# Antibody substitutions against a Eubacteriales metallopeptidase family protein

Target, a metallopeptidase family protein from Eubacteriales: MSELNFPSVEVIENILSEIIDEIPEPFFEGLNGGIILVESPKPHPQSQAQLPLYIMGEYVSNALGKQIKIYYGSFKKVHPDASLESLKALLKHTLIHEFTHHLEYRAGLRDLEIQDAKDLQHYKSKLKG

Starting antibody Fv: VH: EVQLLESGGGLVQPGGSLRLSCAASGFTFSSSALSWVRQAPGKGLEWVSAISAGDDTTYYADSVKGRFTISRDNSKNTLYLQMNSLRAEDTAVYYCAKMSGFNSYWGQGTLVTVSS VL: DIQMTQSPSSLSASVGDRVTITCRASQSIWNFLNWYQQKPGKAPKLLIYANINLQSGVPSRFSGSGSGTDFTLTISSLQPEDFATYYCQQRDRRGIYTFGQGTKVEIK

Computed backbone of the complex, before any changes:
Amino acid sequence: MSELNFPSVEVIENILSEIIDEIPEPFFEGLNGGIILVESPKPHPQSQAQLPLYIMGEYVSNALGKQIKIYYGSFKKVHPDASLESLKALLKHTLIHEFTHHLEYRAGLRDLEIQDAKDLQHYKSKLKG
Amino acid sequence: EVQLLESGGGLVQPGGSLRLSCAASGFTFSSSALSWVRQAPGKGLEWVSAISAGDDTTYYADSVKGRFTISRDNSKNTLYLQMNSLRAEDTAVYYCAKMSGFNSYWGQGTLVTVSS
Amino acid sequence: DIQMTQSPSSLSASVGDRVTITCRASQSIWNFLNWYQQKPGKAPKLLIYANINLQSGVPSRFSGSGSGTDFTLTISSLQPEDFATYYCQQRDRRGIYTFGQGTKVEIK
């Protein structure tokens, strides 16, 4: 019922674009598959019918490349009544979580720059609003 | 189904004015970013103007800034492009487009010819 | 402002050929790089979004690659319906869209 009033895919795309524009460009290095919005929900592998569990976002690193997926359908299932302000905060939290995996992967594969670690922490403090 | 239908094109003399309309359906109009994109005969695509989702911030290509105005009427689900001080180089098919970094939908276009 | 330069501006190819089109951005771009196909008299059609992701209904012979400033659209085995003009497109930080000048793929 409340899902009928959930913002359209296009509204969520615009919110994500705003959040992405706030992320410093050097942090995107190596993310050649970008950040994509997947319309379908993604049930967690351990999800059960009486207590559904959904994956909100996912960092993918494989032979094809590295990308972050944000699952629109999962947000619609889990947060059907959230306001636009709440949705922006929830999307931002999810995106930062997945983006942190990307930055940690980069740091773990090469000599981690102390400055890169500091930049991530500084960035996280700026995104808490 | 997303639909975008442009209208208002035609022949106009240099220095003249014309208003294009784009009737929209199949999506939440007031919360969507929308663009005008033009294509001169035999030439490539040129982004002209956009209106943002939510707060209706407007953006313009340098080639049209100060002459063109994008607006919308949410009660009519209609996007507009007011074109003033038209020049021969504004001759093009004008598309209404719903574009993002994730998807895009386009109308069939409306032809604007600026000629003496 | 970011400029997008495509290469080549046109090419001739035969059915079955591997076709490669490049797009260079004047500044690094990391997401929202799209590829469009346009046939005469038709509106553009989105093929690839976010550099590597095929839009629904687009054949797997199309692929995107690259990062930073240099991006490539590849058609692994050209088909008769692929003769068209191809555009790269990106969005800058202000939400302004920029198209490359286009690459026309013609039958040899």
């Amino acid at each position: 019922m409340s899902e009928l009033n959930f913002p359209s895919v296009e509204v969520i795309e615009n919110i994500l674009s705003e959040i992405i524009d706030e992320i410093p460009e050097p942090f995107f290095e190596g993310l050649n598959g970008g950040i994509i919005l997947v319309e379908s929900p993604k049930p967690h592998p351990q999800s059960q019918a009486q207590l559904p569990l959904y994956i909100m976002g996912e960092y993918v690193s494989n032979a094809l490349g590295k990308q972050i997926k944000i699952y629109y359908g999962s947000f619609k299932k889990v947060h059907p009544d959230a306001s636009l302000e709440s949705l922006k905060a929830l999307l931002k939290h999810t995106l930062i979580h997945e983006f942190t995996h990307h930055l940690e992967y980069r740091a773990g594969l090469r000599d981690l720059e102390i400055q890169d670690a500091k930049d991530l922490q500084h960035y996280k403090s700026k995104l808490k609003g | 189904e997303v639909q975008l239908l442009e209208s208002g094109g035609g022949l106009v003399q240099p220095g003249g004015s014309l208003r294009l309309s784009c009737a929209a359906s199949g999506f939440t109009f007031s919360s969507s970013a929308l663009s005008w994109v033009r294509q001169a005969p035999g030439k490539g695509l040129e982004w002209v103007s956009a209106i943002s989702a939510g707060d209706d911030t407007t953006y313009y290509a340098d080639s049209v800034k100060g002459r063109f105005t994008i607006s919308r009427d949410n009660s009519k689900n209609t996007l507009y492009l007011q074109m003033n001080s038209l020049r021969a180089e504004d001759t093009a098919v004008y598309y209404c487009a719903k574009m993002s970094g994730f998807n895009s939908y386009w109308g069939q276009g409306t032809l604007v010819t600026v000629s003496s | 402002d970011i400029q997008m330069t495509q290469s080549p501006s046109s090419l001739s190819a035969s059915v079955g050929d591997r076709v490669t089109i490049t797009c260079r951005a004047s500044q690094s771009i990391w997401n929202f790089l799209n590829w469009y196909q346009q046939k005469p008299g038709k509106a553009p059609k989105l093929l690839i979004y976010a550099n590597i992701n095929l839009q629904s209904g687009v054949p797997s012979r199309f692929s995107g690659s690259g990062s930073g400033t240099d991006f490539t659209l590849t058609i692994s085995s050209l088909q008769p319906e692929d003769f068209a003009t191809y555009y790269c497109q990106q969005r800058d930080r202000r939400g302004i869209y920029t198209f490359g000048q286009g690459t026309k793929v013609e039958i040899k």

The site on the target includes a helical stretch from Glu10 to Glu22, the segment after it through Gly34, and strand residues such as Ile36 and Gln67. Antibody residues are marked VH or VL, and all others belong to the target. Numbering is sequential along each chain.

Every structure and outcome here is computed, with nothing measured in a lab. Each mutant is made from and compared with the baseline, the best design so far.

## 1. VH K98S

Q: VH Lys98, in CDR-H3, grazes Glu10. Would you expect K98S to help the antibody engage the target?

A: No, predicted engagement seems unaffected, and the baseline stays. The serine has no lasting target contact, while VH Thr28 now rests against Val11. The lysine apparently contributes little direct binding in this model.

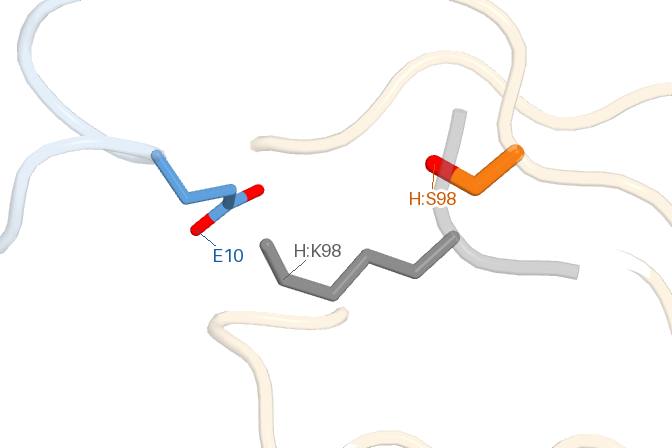
VH K98S beside target Glu10, with the old side chain gray, the new one orange and the target blue. Throughout, dashed lines are the polar contacts of just the one model drawn; only those that persist from model to model count as bonds in the text.

## 2. VL F32Y

Q: VL Phe32, in CDR-L1, lies against Ile20. Does F32Y gain or lose affinity?

A: Neither; predicted affinity is conserved, and phenylalanine stays. Tyrosine meets Ile20 only lightly. It preserves the aromatic ring, and its added hydroxyl appears to offer no advantage.

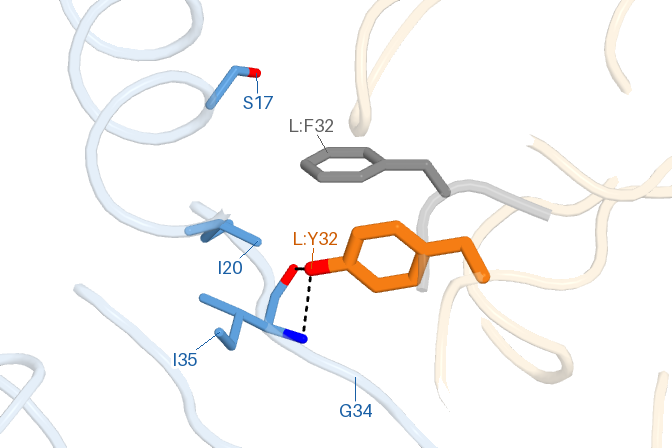
VL F32Y with target Ser17, Ile20, Gly34 and Ile35.

## 3. VH F102D

Q: VH Phe102, in CDR-H3, packs against Glu13 and Ile36. After F102D, how well does the antibody bind?

A: Far less well, the prediction says, so the mutant is dropped. It cannot be placed reliably on the target. A plausible reason is that aspartate removes a broad nonpolar surface and brings negative charge close to Glu13.

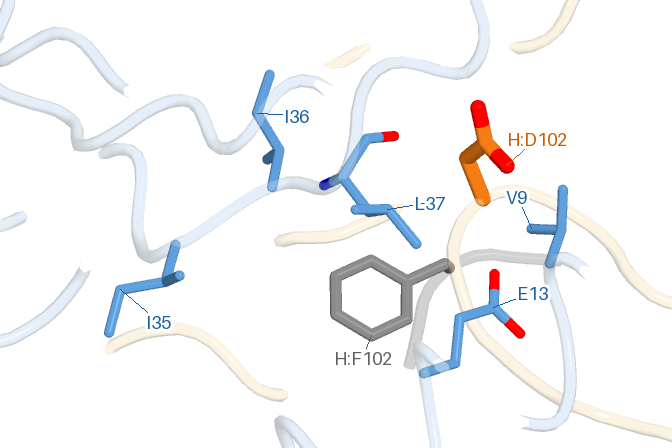
VH F102D laid onto the baseline pose, near target Glu13, Ile35 and Ile36.

## 4. VH K98N

Q: VH Lys98 still only skims Glu10. Would you expect K98N to help engagement?

A: No, it is predicted to hinder engagement severely, and lysine stays. No dependable bound structure emerges. Since serine is tolerated here, lost charge alone is an unlikely cause, and the contacts leave the result unexplained.

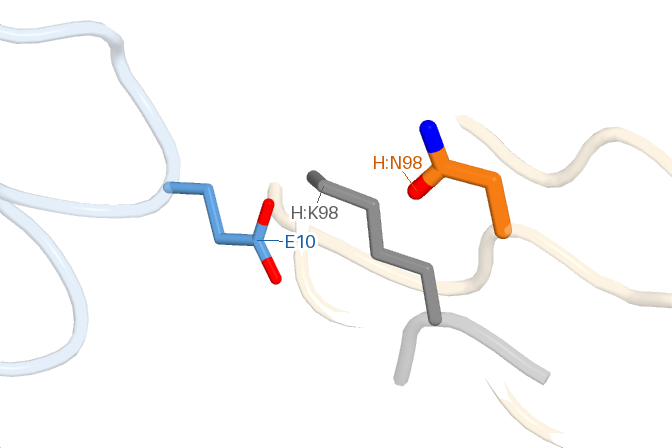
VH K98N beside target Glu10.

## 5. VH S32I and VL R93Q

Q: VH Ser32, in CDR-H1, brushes Asn14. VL Arg93, in CDR-L3, hydrogen-bonds to the Asp21 backbone and both packs and forms a salt bridge with Glu25. Do S32I and R93Q together gain or lose affinity?

A: They lose a great deal of predicted affinity and are discarded. The binding geometry becomes uncertain. Glutamine cannot form the salt bridge, and isoleucine may crowd a polar spot, but either substitution could be responsible.

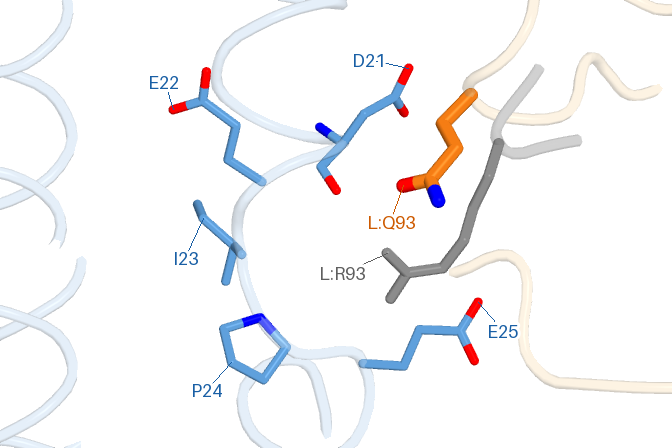
VL R93Q laid onto the baseline pose, beside target Asp21 through Glu25.

## 6. VH N103S

Q: VH Asn103, in CDR-H3, just reaches Glu13. After N103S, how well does the antibody bind?

A: Probably better than before, by the prediction, and this becomes the baseline. The serine hydrogen-bonds to Glu13. Its short side chain may present a donor to the carboxylate more easily than the amide does.

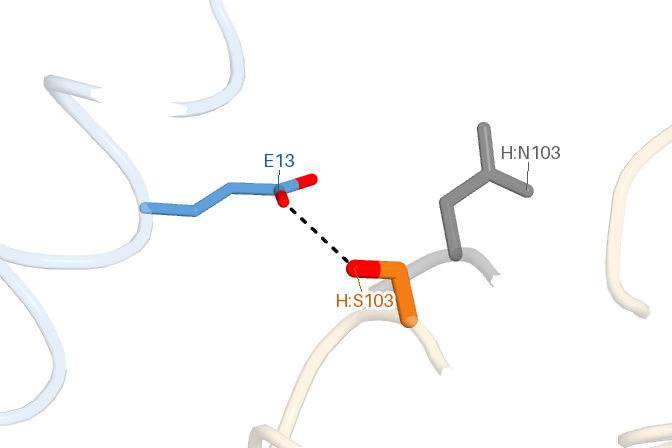
VH N103S beside target Glu13.

## 7. VH G101R

Q: VH Gly101, in CDR-H3, makes faint contact with Ser17. Would you expect G101R to help engagement?

A: Yes, it is predicted to help, and it joins the baseline. The arginine lies along Ile20 and forms a salt bridge with Asp21, while VL Arg91 loses its own bridge there. Hydrogen bonds also appear from VH Thr28 to Ser8, VH Ser100 to Glu13 and VL Trp30 to the Glu25 backbone. A long chain with a charged tip plausibly suits a nonpolar residue next to an acid.

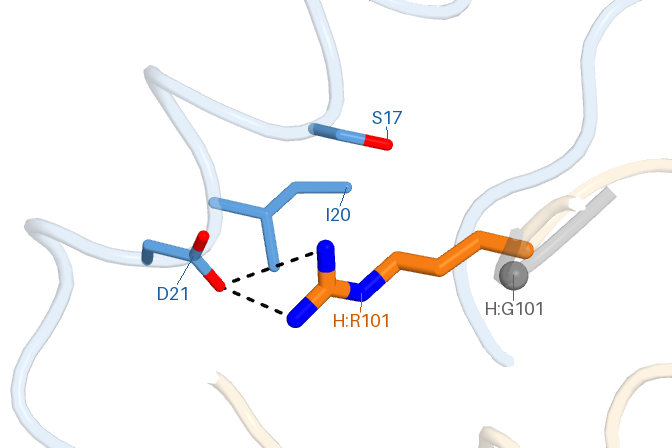
VH G101R with target Ser17, Ile20 and Asp21.

## 8. VL N31G and VL I52W

Q: VL Asn31, in CDR-L1, contacts Phe28 and Gly34. VL Ile52, in CDR-L2, sits against Asn32, Gly33 and Leu64. Do N31G and I52W together gain or lose affinity?

A: They gain predicted affinity, and both are carried forward. Tryptophan keeps the isoleucine's partners and extends to Gly65 and Gln67, while glycine skims the target loop from Leu31 to Gly34. VH Arg101 gains a hydrogen bond to Ser17, as does the VL Gly66 backbone to Asn32. VL Trp30 trades Glu25 for Gly30, and VL Asn53 loses its bond to the Gly33 backbone. Glycine may make room as the indole covers more surface, though this mutant cannot separate their effects.

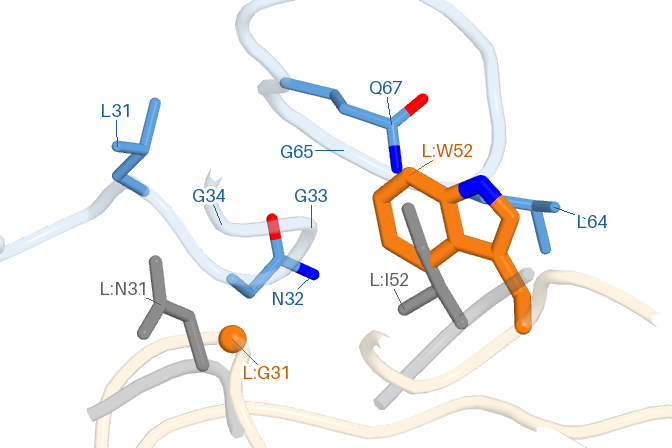
VL I52W and N31G with target Leu31 through Gly34, Leu64, Gly65 and Gln67.

## 9. VH S103T

Q: In the current baseline, VH Ser103 only grazes Glu13. After S103T, how well does the antibody bind?

A: About as well as before in the prediction, so serine stays. Threonine makes the same light contact, suggesting that its extra methyl group fits but adds little.

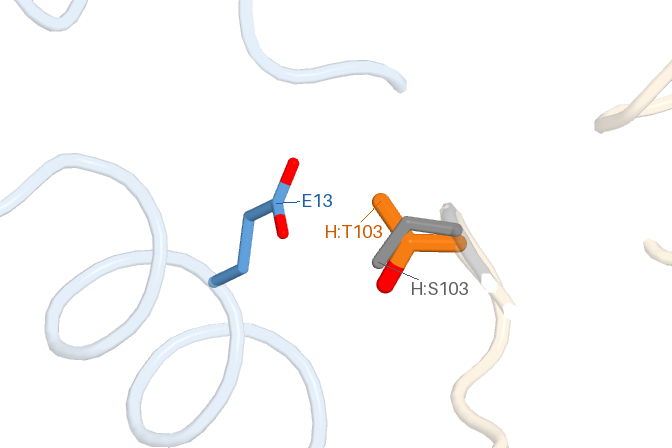
VH S103T beside target Glu13.

## 10. VL S28E

Q: VL Ser28, in CDR-L1, scarcely reaches Glu25. Would you expect S28E to help engagement?

A: No, modelled engagement seems unaffected, and the baseline stands. The glutamate finds no regular partner, and VL Trp30 loses contact with Gly30. This position is probably too peripheral for the added charge to matter.

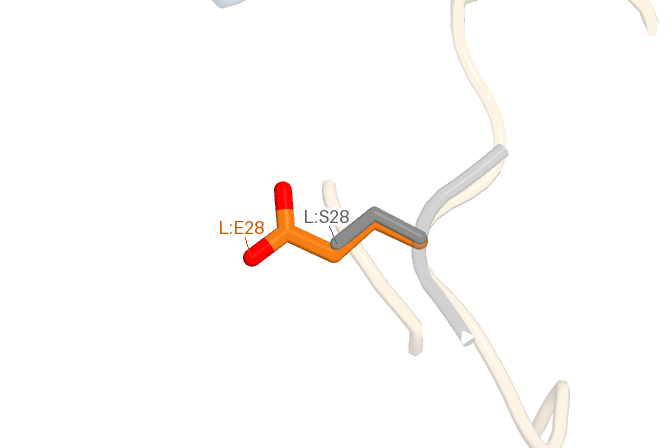
VL S28E, with no target residue close enough to be drawn.

## 11. VH F102E, VH S103G and VL R91H

Q: VH Phe102 rests on Glu13, which VH Ser103 brushes. VL Arg91, in CDR-L3, again forms a salt bridge with Asp21 in this baseline. Do F102E, S103G and R91H together gain or lose affinity?

A: Predicted affinity falls sharply, and none is kept. The model gives no trustworthy placement. An acid replacing VH Phe102 echoes mutant 3 and might suffice, but losing the serine hydroxyl or the arginine's charge could contribute.

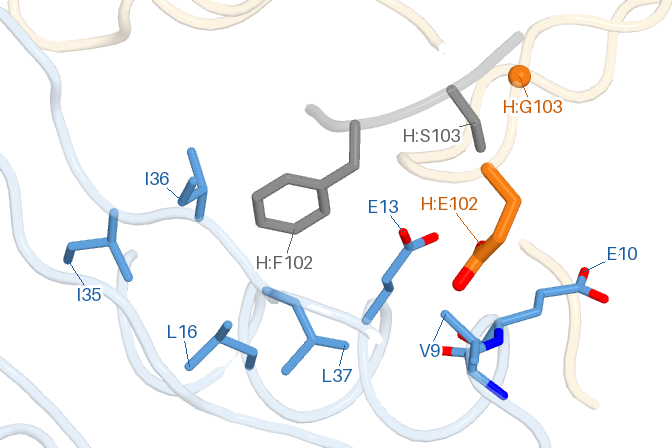
VH F102E and S103G laid onto the baseline pose, near target Glu10, Glu13, Leu16 and Ile36.

## 12. VH S31L and VH R101N

Q: VH Ser31, in CDR-H1, hydrogen-bonds through its backbone to Asn14. VH Arg101 bonds to Ser17, lies along Ile20 and pairs with Asp21. After S31L and R101N, how well does the antibody bind?

A: It is expected to bind about as well as before, and the baseline is unchanged. Leucine keeps the backbone bond, asparagine only grazes Ser17 and Ile20, and VH Phe27 gains contact with Glu10. Either the arginine is dispensable in this setting or the leucine offsets its loss.

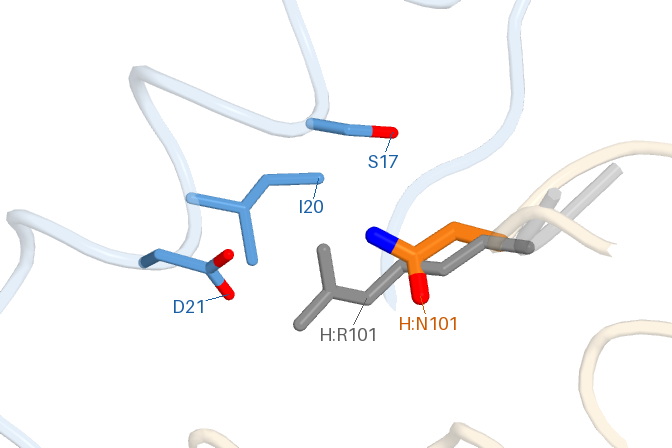
VH R101N with target Ser17, Ile20 and Asp21.

## 13. VH K98F, VL R91S and VL R93G

Q: VH Lys98 now packs and forms a salt bridge with Glu10. VL Arg91 pairs with Asp21, while VL Arg93 lies against Asp21 and bonds to the Asp21 and Ile23 backbones. Would you expect K98F, R91S and R93G to help engagement?

A: No, they are predicted to hinder it greatly and are dropped. Phenylalanine still meets Glu10 but has no charge to pair with it. Serine has no persistent contact, glycine hardly reaches Asp21, and VL Trp30 leaves Gly30. Stripping positive charge opposite an acidic surface is the likely collective cost.

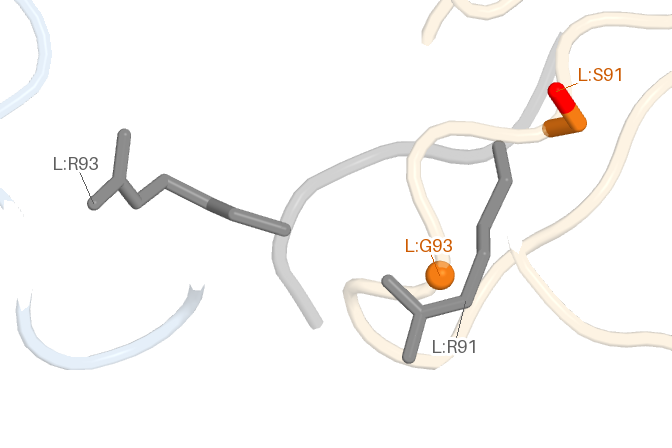
VL R93G and R91S, with the old binder laid onto the new pose and no target residue close enough to be drawn.

## 14. VH S103H, VL R91K and VL R93N

Q: VH Ser103 skims Glu13, VL Arg91 pairs with Asp21, and VL Arg93 holds the Asp21 and Ile23 backbones. Do S103H, R91K and R93N together gain or lose affinity?

A: They lose predicted affinity, so the baseline stays. Histidine hydrogen-bonds to Glu13, but lysine and asparagine make only marginal contact with Asp21. Arginine's reach and forked hydrogen-bonding tip may matter beyond its charge, although no substitution is tested alone.

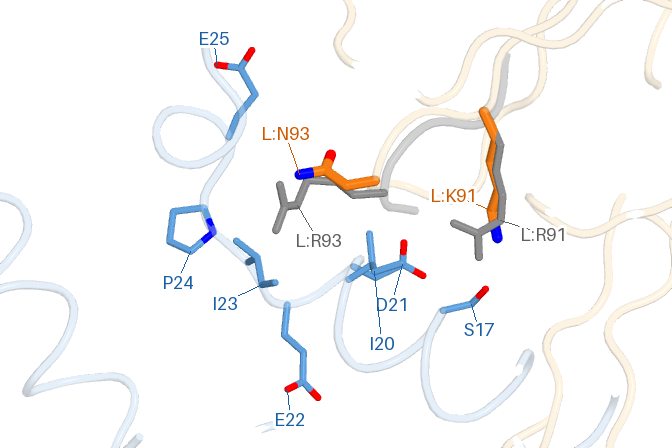
VL R93N and R91K with target Ser17 and Ile20 through Glu25.

## 15. VH S31L, VH K98N and VH S100N

Q: The VH Ser31 backbone bonds to Asn14, VH Lys98 pairs with Glu10, and VH Ser100, in CDR-H3, brushes Glu13. After S31L, K98N and S100N, how well does the antibody bind?

A: Better than before, by the prediction, and all three enter the baseline. Leucine keeps the backbone bond and adds packing against Val11. VH Asn98 hydrogen-bonds to Glu10 and VH Asn100 to Glu13, while VL Arg93 stops packing against Asp21. Nonpolar contact and amide donors plausibly complement this helix together. K98N alone fares very poorly in mutant 4, so its effect seems to depend on the surrounding sequence.

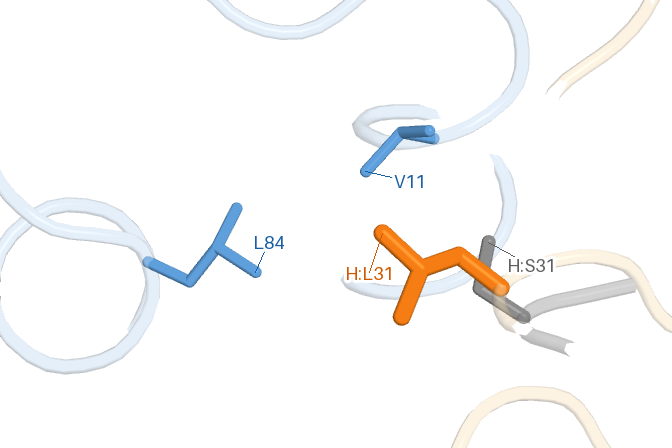
VH S31L with target Val11 and Leu84.

## 16. VL G31N

Q: VL Gly31 lightly touches the target loop from Leu31 to Gly34. Would you expect G31N, restoring the starting residue, to help engagement?

A: No, it is predicted to hinder engagement, and glycine stays. Asparagine bonds to the target's Leu31 backbone and packs against Leu31 and Asn32. VH Thr28, VH Ala33 and VH Asn100 also gain contacts, but VH Leu31 loses its bond to Asn14 and VH Arg101 its bonds to Ser17. The larger residue may shift the antibody's seating on the helix. This reversal supports a contribution from glycine itself.

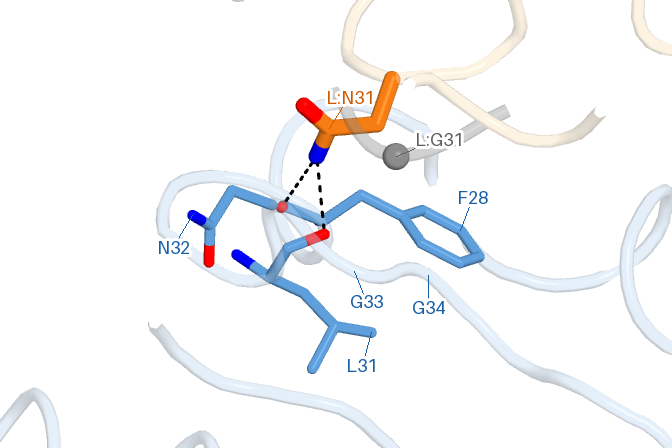
VL G31N with target Phe28 and Leu31 through Gly34.

## 17. VH S32N

Q: VH Ser32 now hydrogen-bonds to Glu10. Does S32N gain or lose affinity?

A: Neither; computed affinity is conserved, and serine stays. The asparagine and the VH Ala33 backbone bond to Asn14, while VH Tyr105 bonds to and packs against Glu10. VH Leu31 and VH Asn98 lose their respective bonds to Asn14 and Glu10, so the exchanges seem to cancel.

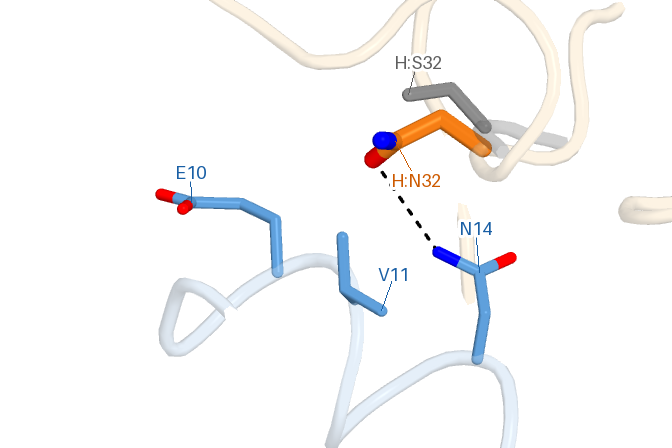
VH S32N with target Glu10, Val11 and Asn14.

## The resulting design

Mutant 15 is the best overall and is predicted to bind far better than the start. It carries VH S31L, K98N, S100N, G101R and N103S, with VL N31G and I52W.

Its sequences: VH: EVQLLESGGGLVQPGGSLRLSCAASGFTFSLSALSWVRQAPGKGLEWVSAISAGDDTTYYADSVKGRFTISRDNSKNTLYLQMNSLRAEDTAVYYCANMNRFSSYWGQGTLVTVSS VL: DIQMTQSPSSLSASVGDRVTITCRASQSIWGFLNWYQQKPGKAPKLLIYANWNLQSGVPSRFSGSGSGTDFTLTISSLQPEDFATYYCQQRDRRGIYTFGQGTKVEIK

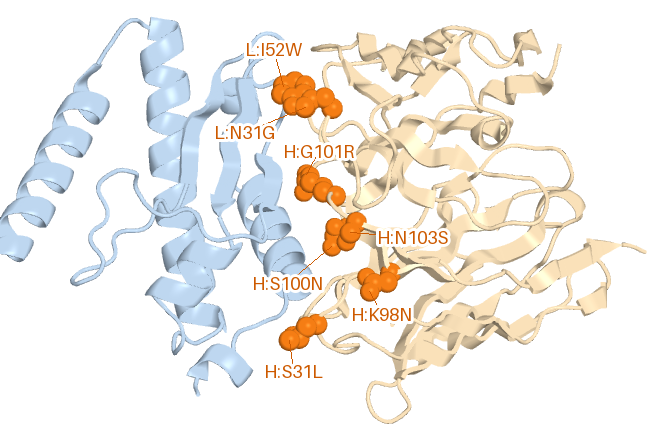
The whole final complex, with the target pale blue, the antibody pale orange and side chains that differ from the start as orange spheres.

## What this target wants

Along the target helix, the predictions favor compact hydrogen-bond donors: VH Ser32 and VH Asn98 facing Glu10, and VH Asn100 and VH Ser103 facing Glu13. Nonpolar packing accompanies them, from VH Leu31 on Val11 and the VH Phe102 ring on Glu13 and Leu16. The leucine and both asparagines are favored only as a set.

Around Asp21, the predictions favor arginine. VL Arg91 and VH Arg101 supply salt bridges, and VL Arg93 holds the target backbone, though VH Arg101 can give way to asparagine alongside VH S31L. Near the Asn32 loop, they favor tiny VL Gly31 combined with broad VL Trp52, while aromatic VL Trp30 and VL Phe32 cover Phe28.

The modelled results argue against an acid at VH 102, replacing both CDR-L3 arginines together, restoring asparagine at VL 31, and introducing VH K98N alone into the starting sequence.